The starting design is an 81-residue helical minibinder that rests its first two helices and the loop before them against a GP-PDE domain-containing protein from Kocuria.

Target: MRTRTTPLTDRLATDPLRWIRPTALPTAPRGREDTAGMTTAPAHLLIGHRGAAGVAPENTVAAFEVARSSGAQFFELDVQLSADGVPFAFHDPTPARTTNAAEVFPGRENDPVTSFTWAELQQLDAGSPFSDAFRGERIPHLDDAAEVARDAIGVFIEIKSPVTSPGIEHIIGERLRSDPRWQRLVRDGRIEVLGFDAASNQRFAVLAPEVPLQQLVYRVPDAETLARISTYAGQVGSNHRWLNAAAVDRVRAAGLGMSVYTVNAERNFNRMVALGVDRITTDFPVEFSRKHPATVGHAVAVR

Starting design: MKDSAPNFSNEEFKVLFSFVERFNSGGGLTKEQLEELLDADPEVNEELKELIEAIRSGEDREKLAKRFRKIYRDHERRRRR

Predicted complex (target, then binder):
Amino acid sequence: MRTRTTPLTDRLATDPLRWIRPTALPTAPRGREDTAGMTTAPAHLLIGHRGAAGVAPENTVAAFEVARSSGAQFFELDVQLSADGVPFAFHDPTPARTTNAAEVFPGRENDPVTSFTWAELQQLDAGSPFSDAFRGERIPHLDDAAEVARDAIGVFIEIKSPVTSPGIEHIIGERLRSDPRWQRLVRDGRIEVLGFDAASNQRFAVLAPEVPLQQLVYRVPDAETLARISTYAGQVGSNHRWLNAAAVDRVRAAGLGMSVYTVNAERNFNRMVALGVDRITTDFPVEFSRKHPATVGHAVAVR
Amino acid sequence: MKDSAPNFSNEEFKVLFSFVERFNSGGGLTKEQLEELLDADPEVNEELKELIEAIRSGEDREKLAKRFRKIYRDHERRRRR
């Protein structure tokens, strides 16, 4: 309930992620502001989950493009490594639910998705299980997300499972550091890395200290655990179902921002807004950006 | 002051959600079913704790799926009364 705005330092040209933090109110960007009164930072950011998984096939270029044109500030994707070490966008541990793997590789649809080579993954249709309108959508390379994002939207990269994708922290860090598309996103403050595995997140923080990190949890932990998280991450991301004001206060007392996932019902969205969370991840970025136009934007400055 | 969070640790949640993810395509188990159970009354929590222990003990995958489906069916029957 209590919104504790963070202090603001408005350095739009050099630190565009400054607008991501819960406002306070940074002052307006250049040009005309719509009414937000002080106008300058949205109360919360909107993130398209796996792109826009409610209206397009999850973790595909099509879903990322829906998020890009929705008014959300970020889209999120899950990253795993192929058997031959290629980073690709995919959520599940097996290809069965979101691809035609049972048809293309019969008997392998329940094998680990990380047991497939990149060439094998490219034979899969990741769109037709969602609907025929998307038939032919491919599993994207991680870099396809940067290509979609360009200068229009930011990217949240979830390290899906470091145990089944060994070395993924190094590969992501290397891509962000060496590829001009990713370098631009990092420089502009339009990247964040997320993960459930605290040890993996800590390793990534050492490898790429300039990249913001979010620790994912199922429920907000105790203050001692939050203090440990604050040594390597700026945000805690929790399931919205079990979030209350006391938990938000505990996160903020640790100096962390509060993110929530996956919010698909308007009542739950309104409850998260009332709790003063910083970031809301949804399968429906088009719907919620339309209903909450104060969160709309293509580029975000962070305080 | 309704702090209605289920009585599960983050590790226990991880066990349950990881289990359901492995069956999401072929086992008739969904994340939404698990979330519905987690929002139910306390007697479902005890059944889910037993499922966690069965998962941790390495019980057979098909038997685990049968356990979950029974918990969900029993929950549905109670809700329809």

The binder's opening loop runs along target Arg219 and Trp242. Helix 1 stretches from target Tyr218 to Arg97, while helix 2 meets target Arg241 and Trp242. All structures and binding effects here are computed predictions, not laboratory measurements. Each candidate carries mutations in the binder and is compared with the incumbent, the best design so far.

What does Asn24Lys + Glu35Asp do, given that helix 1's Asn24 touches target Arg97 and helix 2's Glu35 forms a salt bridge with target Arg241?

Result: The pair is predicted to weaken binding greatly. The pose shifts, Lys24 finds no steady partner and binder Ser25 leaves Arg97, although Asp35 keeps the bridge. Charge repulsion at 24 or shorter reach at 35 could be responsible.

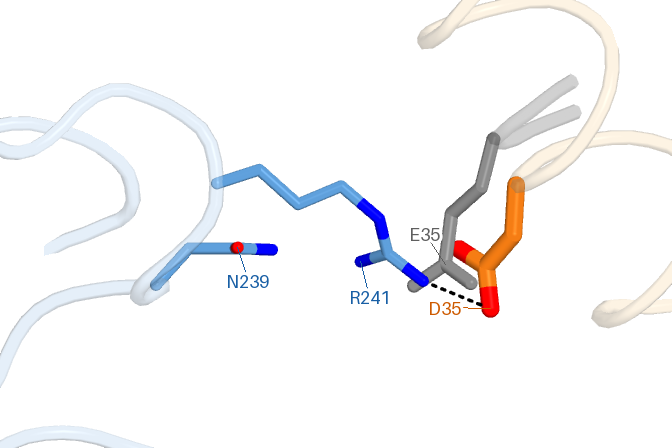
Glu35Asp near target Asn239 and Arg241, with the old side chain gray, the new one orange and target residues blue. In every panel, a dashed line is a polar contact in that particular model; a bond that most other predictions lack is treated as absent in the text.

How about Arg22Trp + Leu51Ile, where Arg22 in helix 1 grazes target Pro93 and Leu51 in helix 3 has no steady target contact?

Result: Binding is predicted to strengthen, and this candidate becomes the incumbent. Trp22 lies against Pro93, while Ile51 stays off the target and binder Ser25 leaves target Ala96 and Arg97. Aromatic rings pair well with proline, a plausible but unisolated source of the gain.

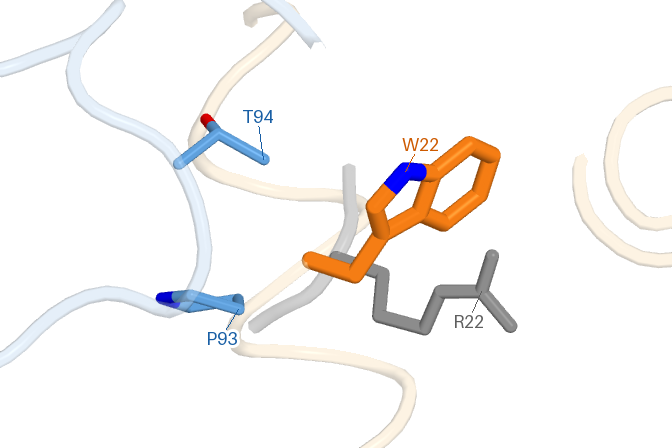
Arg22Trp beside target Pro93 and Thr94.

What follows from Asn7Ser + Asn10Ser + Lys14Arg? Loop residue Asn7 brushes target Arg219; in helix 1, Asn10 hydrogen-bonds to the backbone of target Tyr218 and Arg219, and Lys14 rests on Tyr218.

Result: These mutations are predicted to weaken binding sharply, leaving no reliable placement. Serine may be too short for Asn10's backbone bonds, though the other changes could contribute.

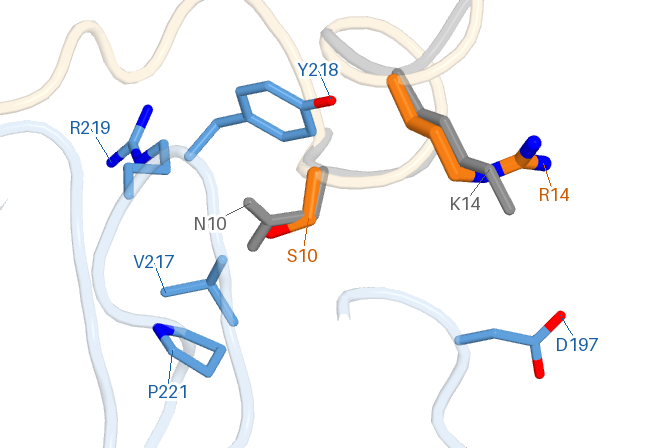
Asn10Ser and Lys14Arg, overlaid on the earlier pose near target Tyr218 and Arg219.

Now take Phe17Asp + Glu35Asp + Leu38Asp. Helix 1's Phe17 contacts target Tyr218 and Trp242, helix 2's Leu38 also meets Trp242, and Glu35 now hydrogen-bonds to target Asn239 while touching Arg241. What do three aspartates do here?

Result: They are predicted to weaken binding severely, and the binder's position becomes uncertain. Covering aromatic rings with carboxylates probably sacrifices hydrophobic contact and strips the charges of water.

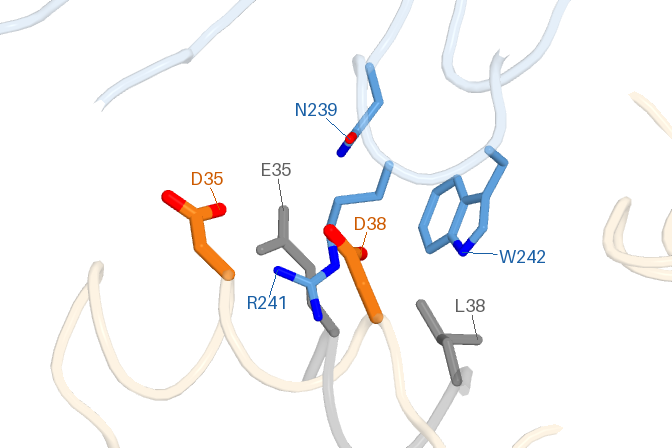
Glu35Asp and Leu38Asp, overlaid on the earlier pose near target Asn239, Arg241 and Trp242.

Where does Phe13Leu + Asp39His lead? Phe13 in helix 1 sits against target Tyr218, Arg219 and Trp242; Asp39 in helix 2 pairs with target Arg241 and hydrogen-bonds to Trp242.

Result: This candidate is predicted to weaken binding. Leu13 keeps the same neighbors, and His39 touches and hydrogen-bonds to Trp242, but the salt bridge disappears. Binder Phe8 gains a backbone bond to Arg219 as binder Ala5 leaves Trp242. The lost charge pair or smaller side chain at 13 may explain the decline.

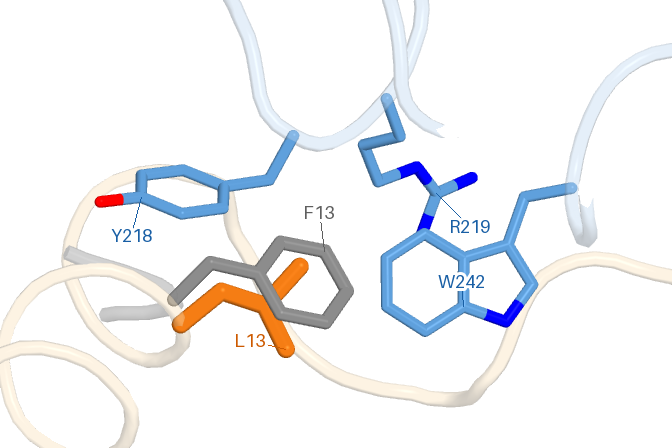
Phe13Leu among target Tyr218, Arg219 and Trp242.

What happens with Asn10Leu + Phe17Arg + Glu35Asp, which replaces the binder's link to the target backbone, its ring against target Tyr218 and Trp242, and its hydrogen-bond partner for target Asn239?

Result: Binding is predicted to weaken drastically, with no dependable pose. Leucine's side chain cannot hydrogen-bond, and arginine may suit the aromatic patch poorly, but their effects cannot be separated from that of Asp35.

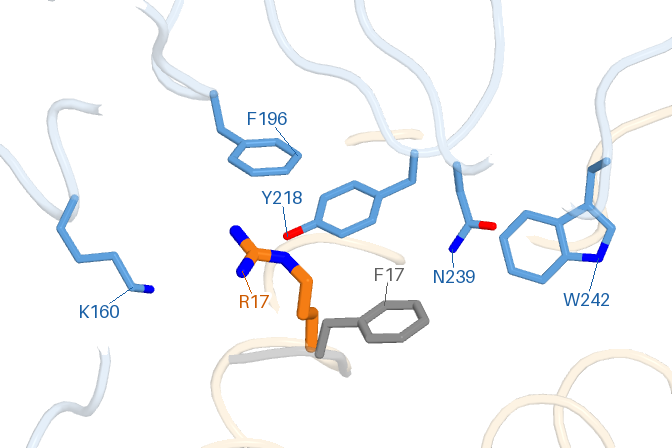
Phe17Arg, overlaid on the earlier pose near target Lys160, Tyr218 and Trp242.

And Glu21Phe + Lys31Phe + Glu35His? Helix 1's Glu21 touches target His91 and bridges to target Lys160, helix 2's Lys31 has no steady partner, and Glu35 meets target Asn239 and Arg241.

Result: The trio is predicted to weaken binding markedly, and no convincing arrangement emerges. Removing two acids from beside positive target residues is a likely cause.

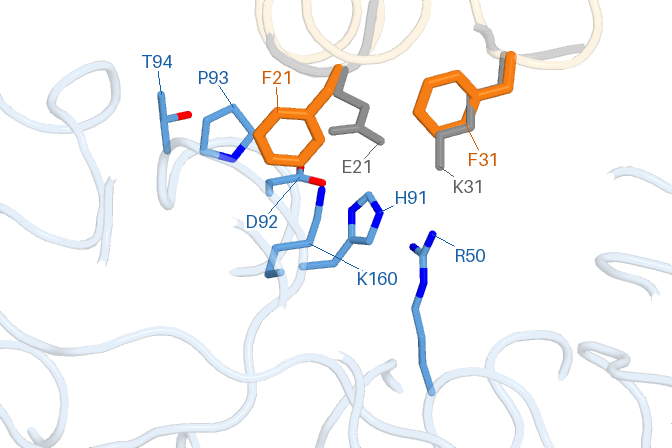
Glu21Phe and Lys31Phe, overlaid on the earlier pose near target Arg50, His91 and Lys160.

Consider Ala5Val + Lys14Ala + Ser25Ala. Loop residue Ala5 touches target Trp242, Lys14 lies on target Tyr218, and helix 1's Ser25 now hydrogen-bonds to target Asp92. How does the exchange turn out?

Result: It is predicted to strengthen binding, and all three mutations enter the incumbent. Val5 and Ala14 retain those partners, while Ala25 settles on target Ala96. In the shifted pose, binder Glu21 reaches target Pro93 and binder Trp22 reaches target Pro112. The alanines may stabilize helix 1 and let it seat differently, though no single mutation can be credited.

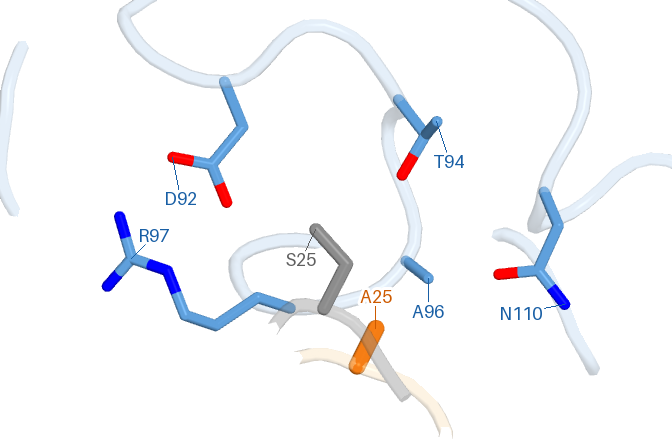
Ser25Ala near target Asp92, Ala96 and Arg97.

What comes of Asp3Glu + Leu38Glu, when loop residue Asp3 only skims target Asn244 and Leu38 leans on target Trp242?

Result: The combination is predicted to weaken binding substantially, and the binder cannot be placed with confidence. Both candidates with an acid at 38 fare this way, suggesting that Trp242 prefers a nonpolar neighbor there.

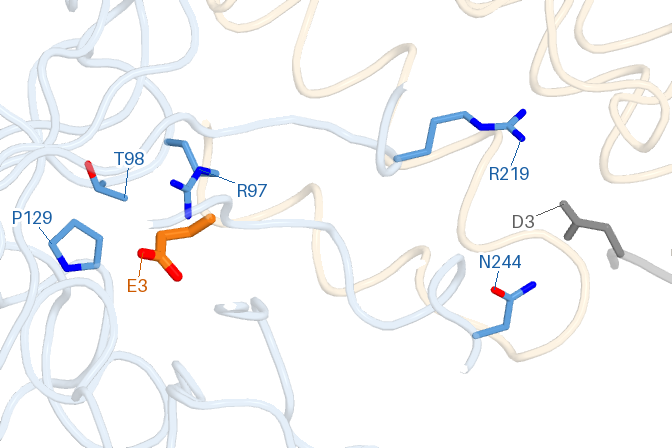
Asp3Glu, overlaid on the earlier pose, with target residues including Arg219 and Asn244.

What about Ser18Lys + Gly26Gln, at two helix 1 positions without steady target contacts?

Result: Together they are predicted to strengthen binding, giving a new incumbent. Gln26 hydrogen-bonds to target Thr94 and Asn110 and nestles against the latter; Lys18 remains unengaged. The pose moves, bringing binder Ala25 onto target Asp92, while binder Glu21 and Trp22 leave target Pro93 and Trp22 also leaves Thr94. Glutamine's reach to these polar loop residues is the likeliest benefit, though it is not tested alone.

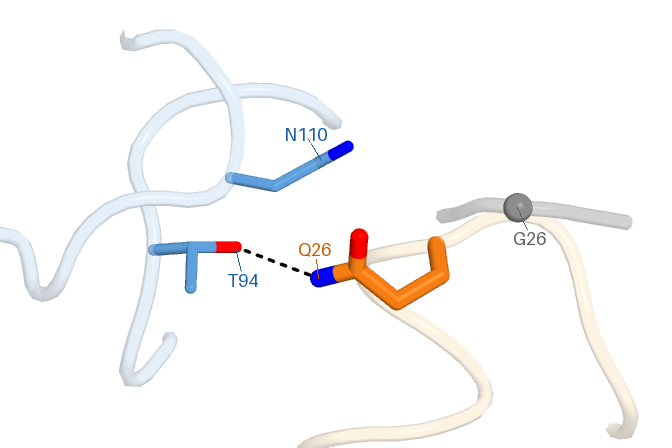
Gly26Gln beside target Thr94 and Asn110.

How does the opening loop respond to Val5Leu + Phe8Tyr, with Val5 now resting on target Arg219 and Phe8 just brushing it?

Result: Predicted binding is essentially unchanged, so the incumbent stays. Leu5 touches both Arg219 and target Trp242, and Tyr8 makes a backbone hydrogen bond to Arg219. These added contacts bring no evident gain.

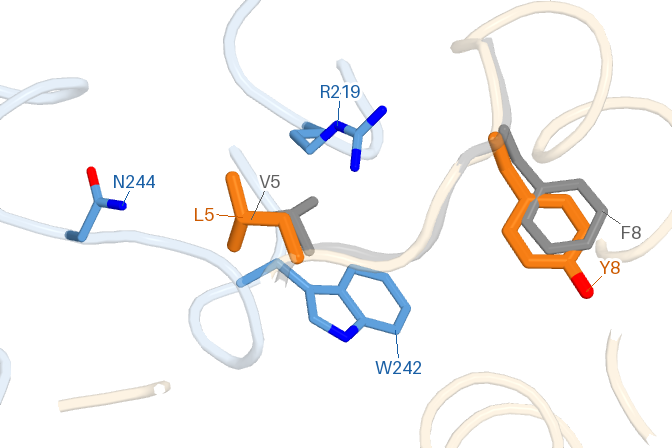
Val5Leu and Phe8Tyr near target Arg219, Trp242 and Asn244.

What should we expect of Asn24Arg + Glu36Asp, where Asn24 lightly touches target Arg97 and helix 2's Glu36 grazes target Arg241?

Result: The pair is predicted to weaken binding. Asp36 gains a salt bridge with Arg241, but Arg24 presses its positive charge against Arg97. That repulsion may outweigh the new bridge.

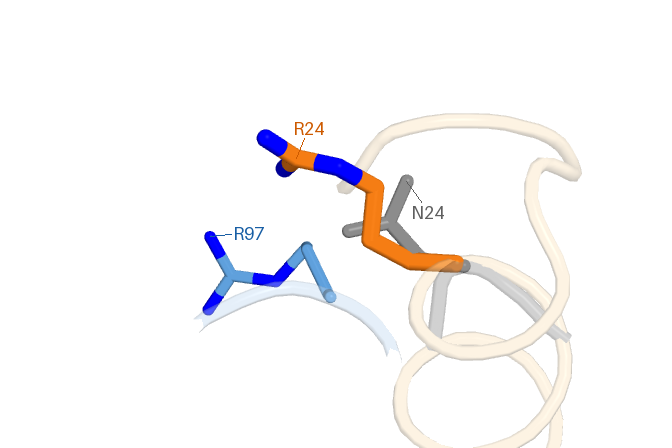
Asn24Arg beside target Arg97.

Turn to Pro6Asp + Glu76Gln. Loop residue Pro6 lies on target Trp242 and bonds through its backbone to target Arg219, while Glu76 in helix 4 has no steady target contact. What is the effect?

Result: Binding is predicted to weaken greatly. Asp6 forms a salt bridge with Arg219 but loses both of proline's interactions, and Gln76 stays unengaged. A charge pair apparently cannot replace a rigid ring that covers tryptophan and may hold the loop in shape.

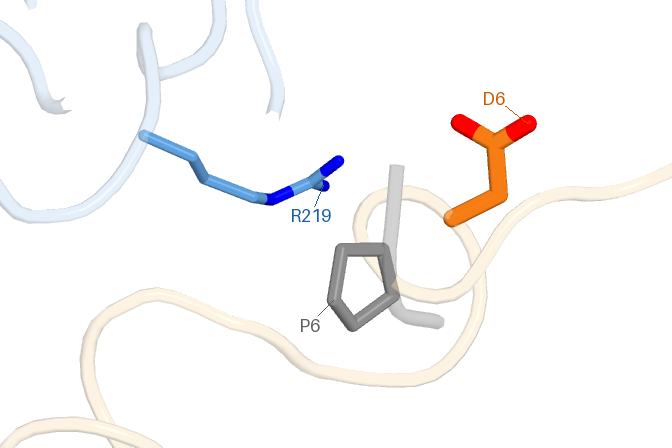
Pro6Asp beside target Arg219, with the old binder overlaid on the new pose.

How does Arg61Pro + Ile71Leu fare, when neither helix 4 residue steadily touches the target?

Result: Binding is predicted to stay about level, and neither mutation is kept. Both positions remain off the interface, which fits the outcome. Binder Lys31 moves away from the like charge of target Arg50, without apparent benefit.

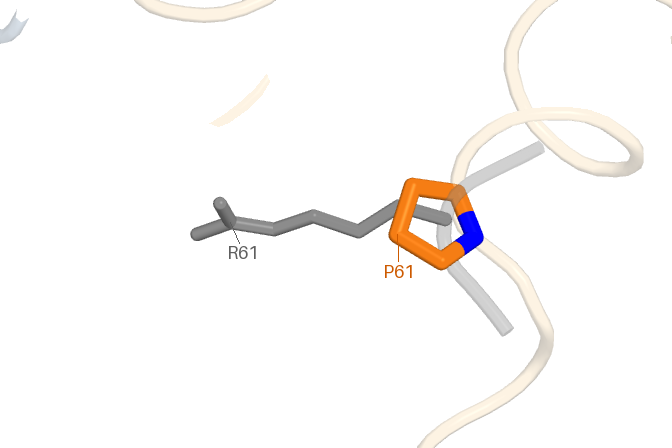
Arg61Pro, with no target residue close enough to draw.

What if Pro6Asp + Asn24Arg alters both the proline against target Arg219 and Trp242 and the asparagine skimming target Arg97?

Result: This is predicted to weaken binding heavily. Asp6 again trades proline's contacts for a bridge to Arg219, and Arg24 crowds Arg97. Binder Ala25 leaves target Asp92, and binder Lys31 leaves target Arg50. The drop exceeds that of Asn24Arg + Glu36Asp, pointing toward the loss of proline.

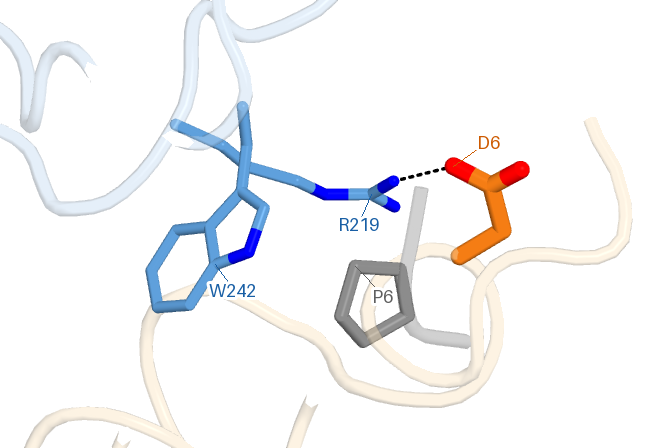
Pro6Asp near target Arg219 and Trp242.

Where does Pro6Asp + Ala14Gln + Arg73Glu take the design? Pro6 meets target Arg219 and Trp242, Ala14 touches target Tyr218, and helix 4's Arg73 has no steady target partner.

Result: Binding is predicted to weaken steeply, with no trustworthy pose. Every candidate containing Asp6 suffers a large loss, so this one says little about Gln14 or Glu73.

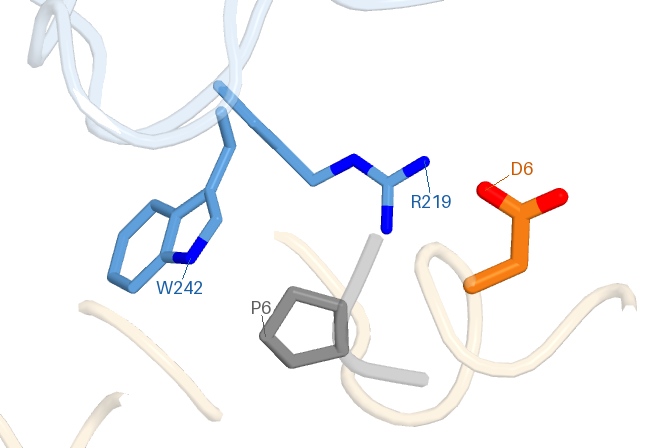
Pro6Asp, overlaid on the earlier pose near target Arg219 and Trp242.

And what of Asn24Arg + Glu53Ala, with Asn24 at the edge of target Arg97 and helix 3's Glu53 making no steady target contact?

Result: These mutations are predicted to weaken binding. Ala53 stays off the target, while Arg24 again lies against Arg97. All candidates with a positive residue at 24 fall behind, consistent with repulsion.

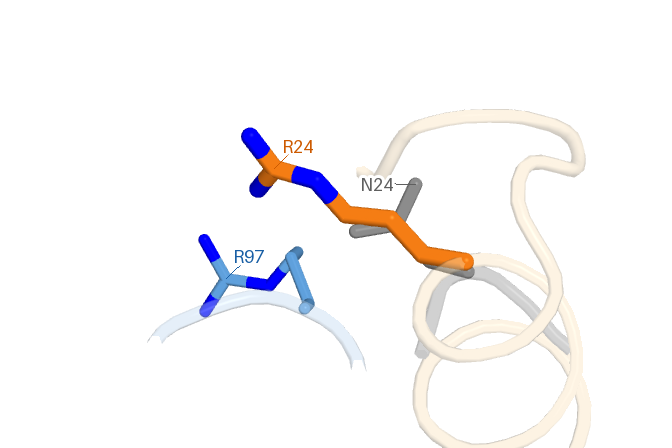
Asn24Arg next to target Arg97.

The overall best design carries Ala5Val + Lys14Ala + Ser18Lys + Arg22Trp + Ser25Ala + Gly26Gln + Leu51Ile. It is predicted to bind far more strongly than the start, with a confidently modelled interface.

Final design: MKDSVPNFSNEEFAVLFKFVEWFNAQGGLTKEQLEELLDADPEVNEELKEIIEAIRSGEDREKLAKRFRKIYRDHERRRRR

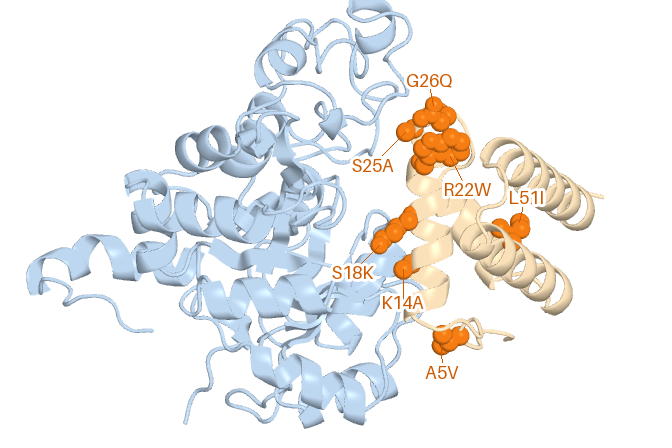
The final complex, with the target pale blue, the binder pale orange and side chains that differ from the start as orange spheres.

What does this target want from a binder? The predictions favor nonpolar cover for target Tyr218 and Trp242, supplied by binder Pro6, Phe13, Ala14, Phe17 and Leu38, with Val5 against target Arg219. They favor an amide at binder position 10 for the target backbone, and acids at 21, 35 and 39 for target Lys160 and Arg241, with the longer glutamate at 35 also reaching target Asn239. At the end of helix 1, they favor a small Ala25 and a Gln26 that reaches target Thr94 and Asn110.

They disfavor charges at binder positions 6, 17 and 38, and positive side chains at 24 beside target Arg97. Because every candidate combines mutations, these preferences are inferences, best supported where the same pattern recurs.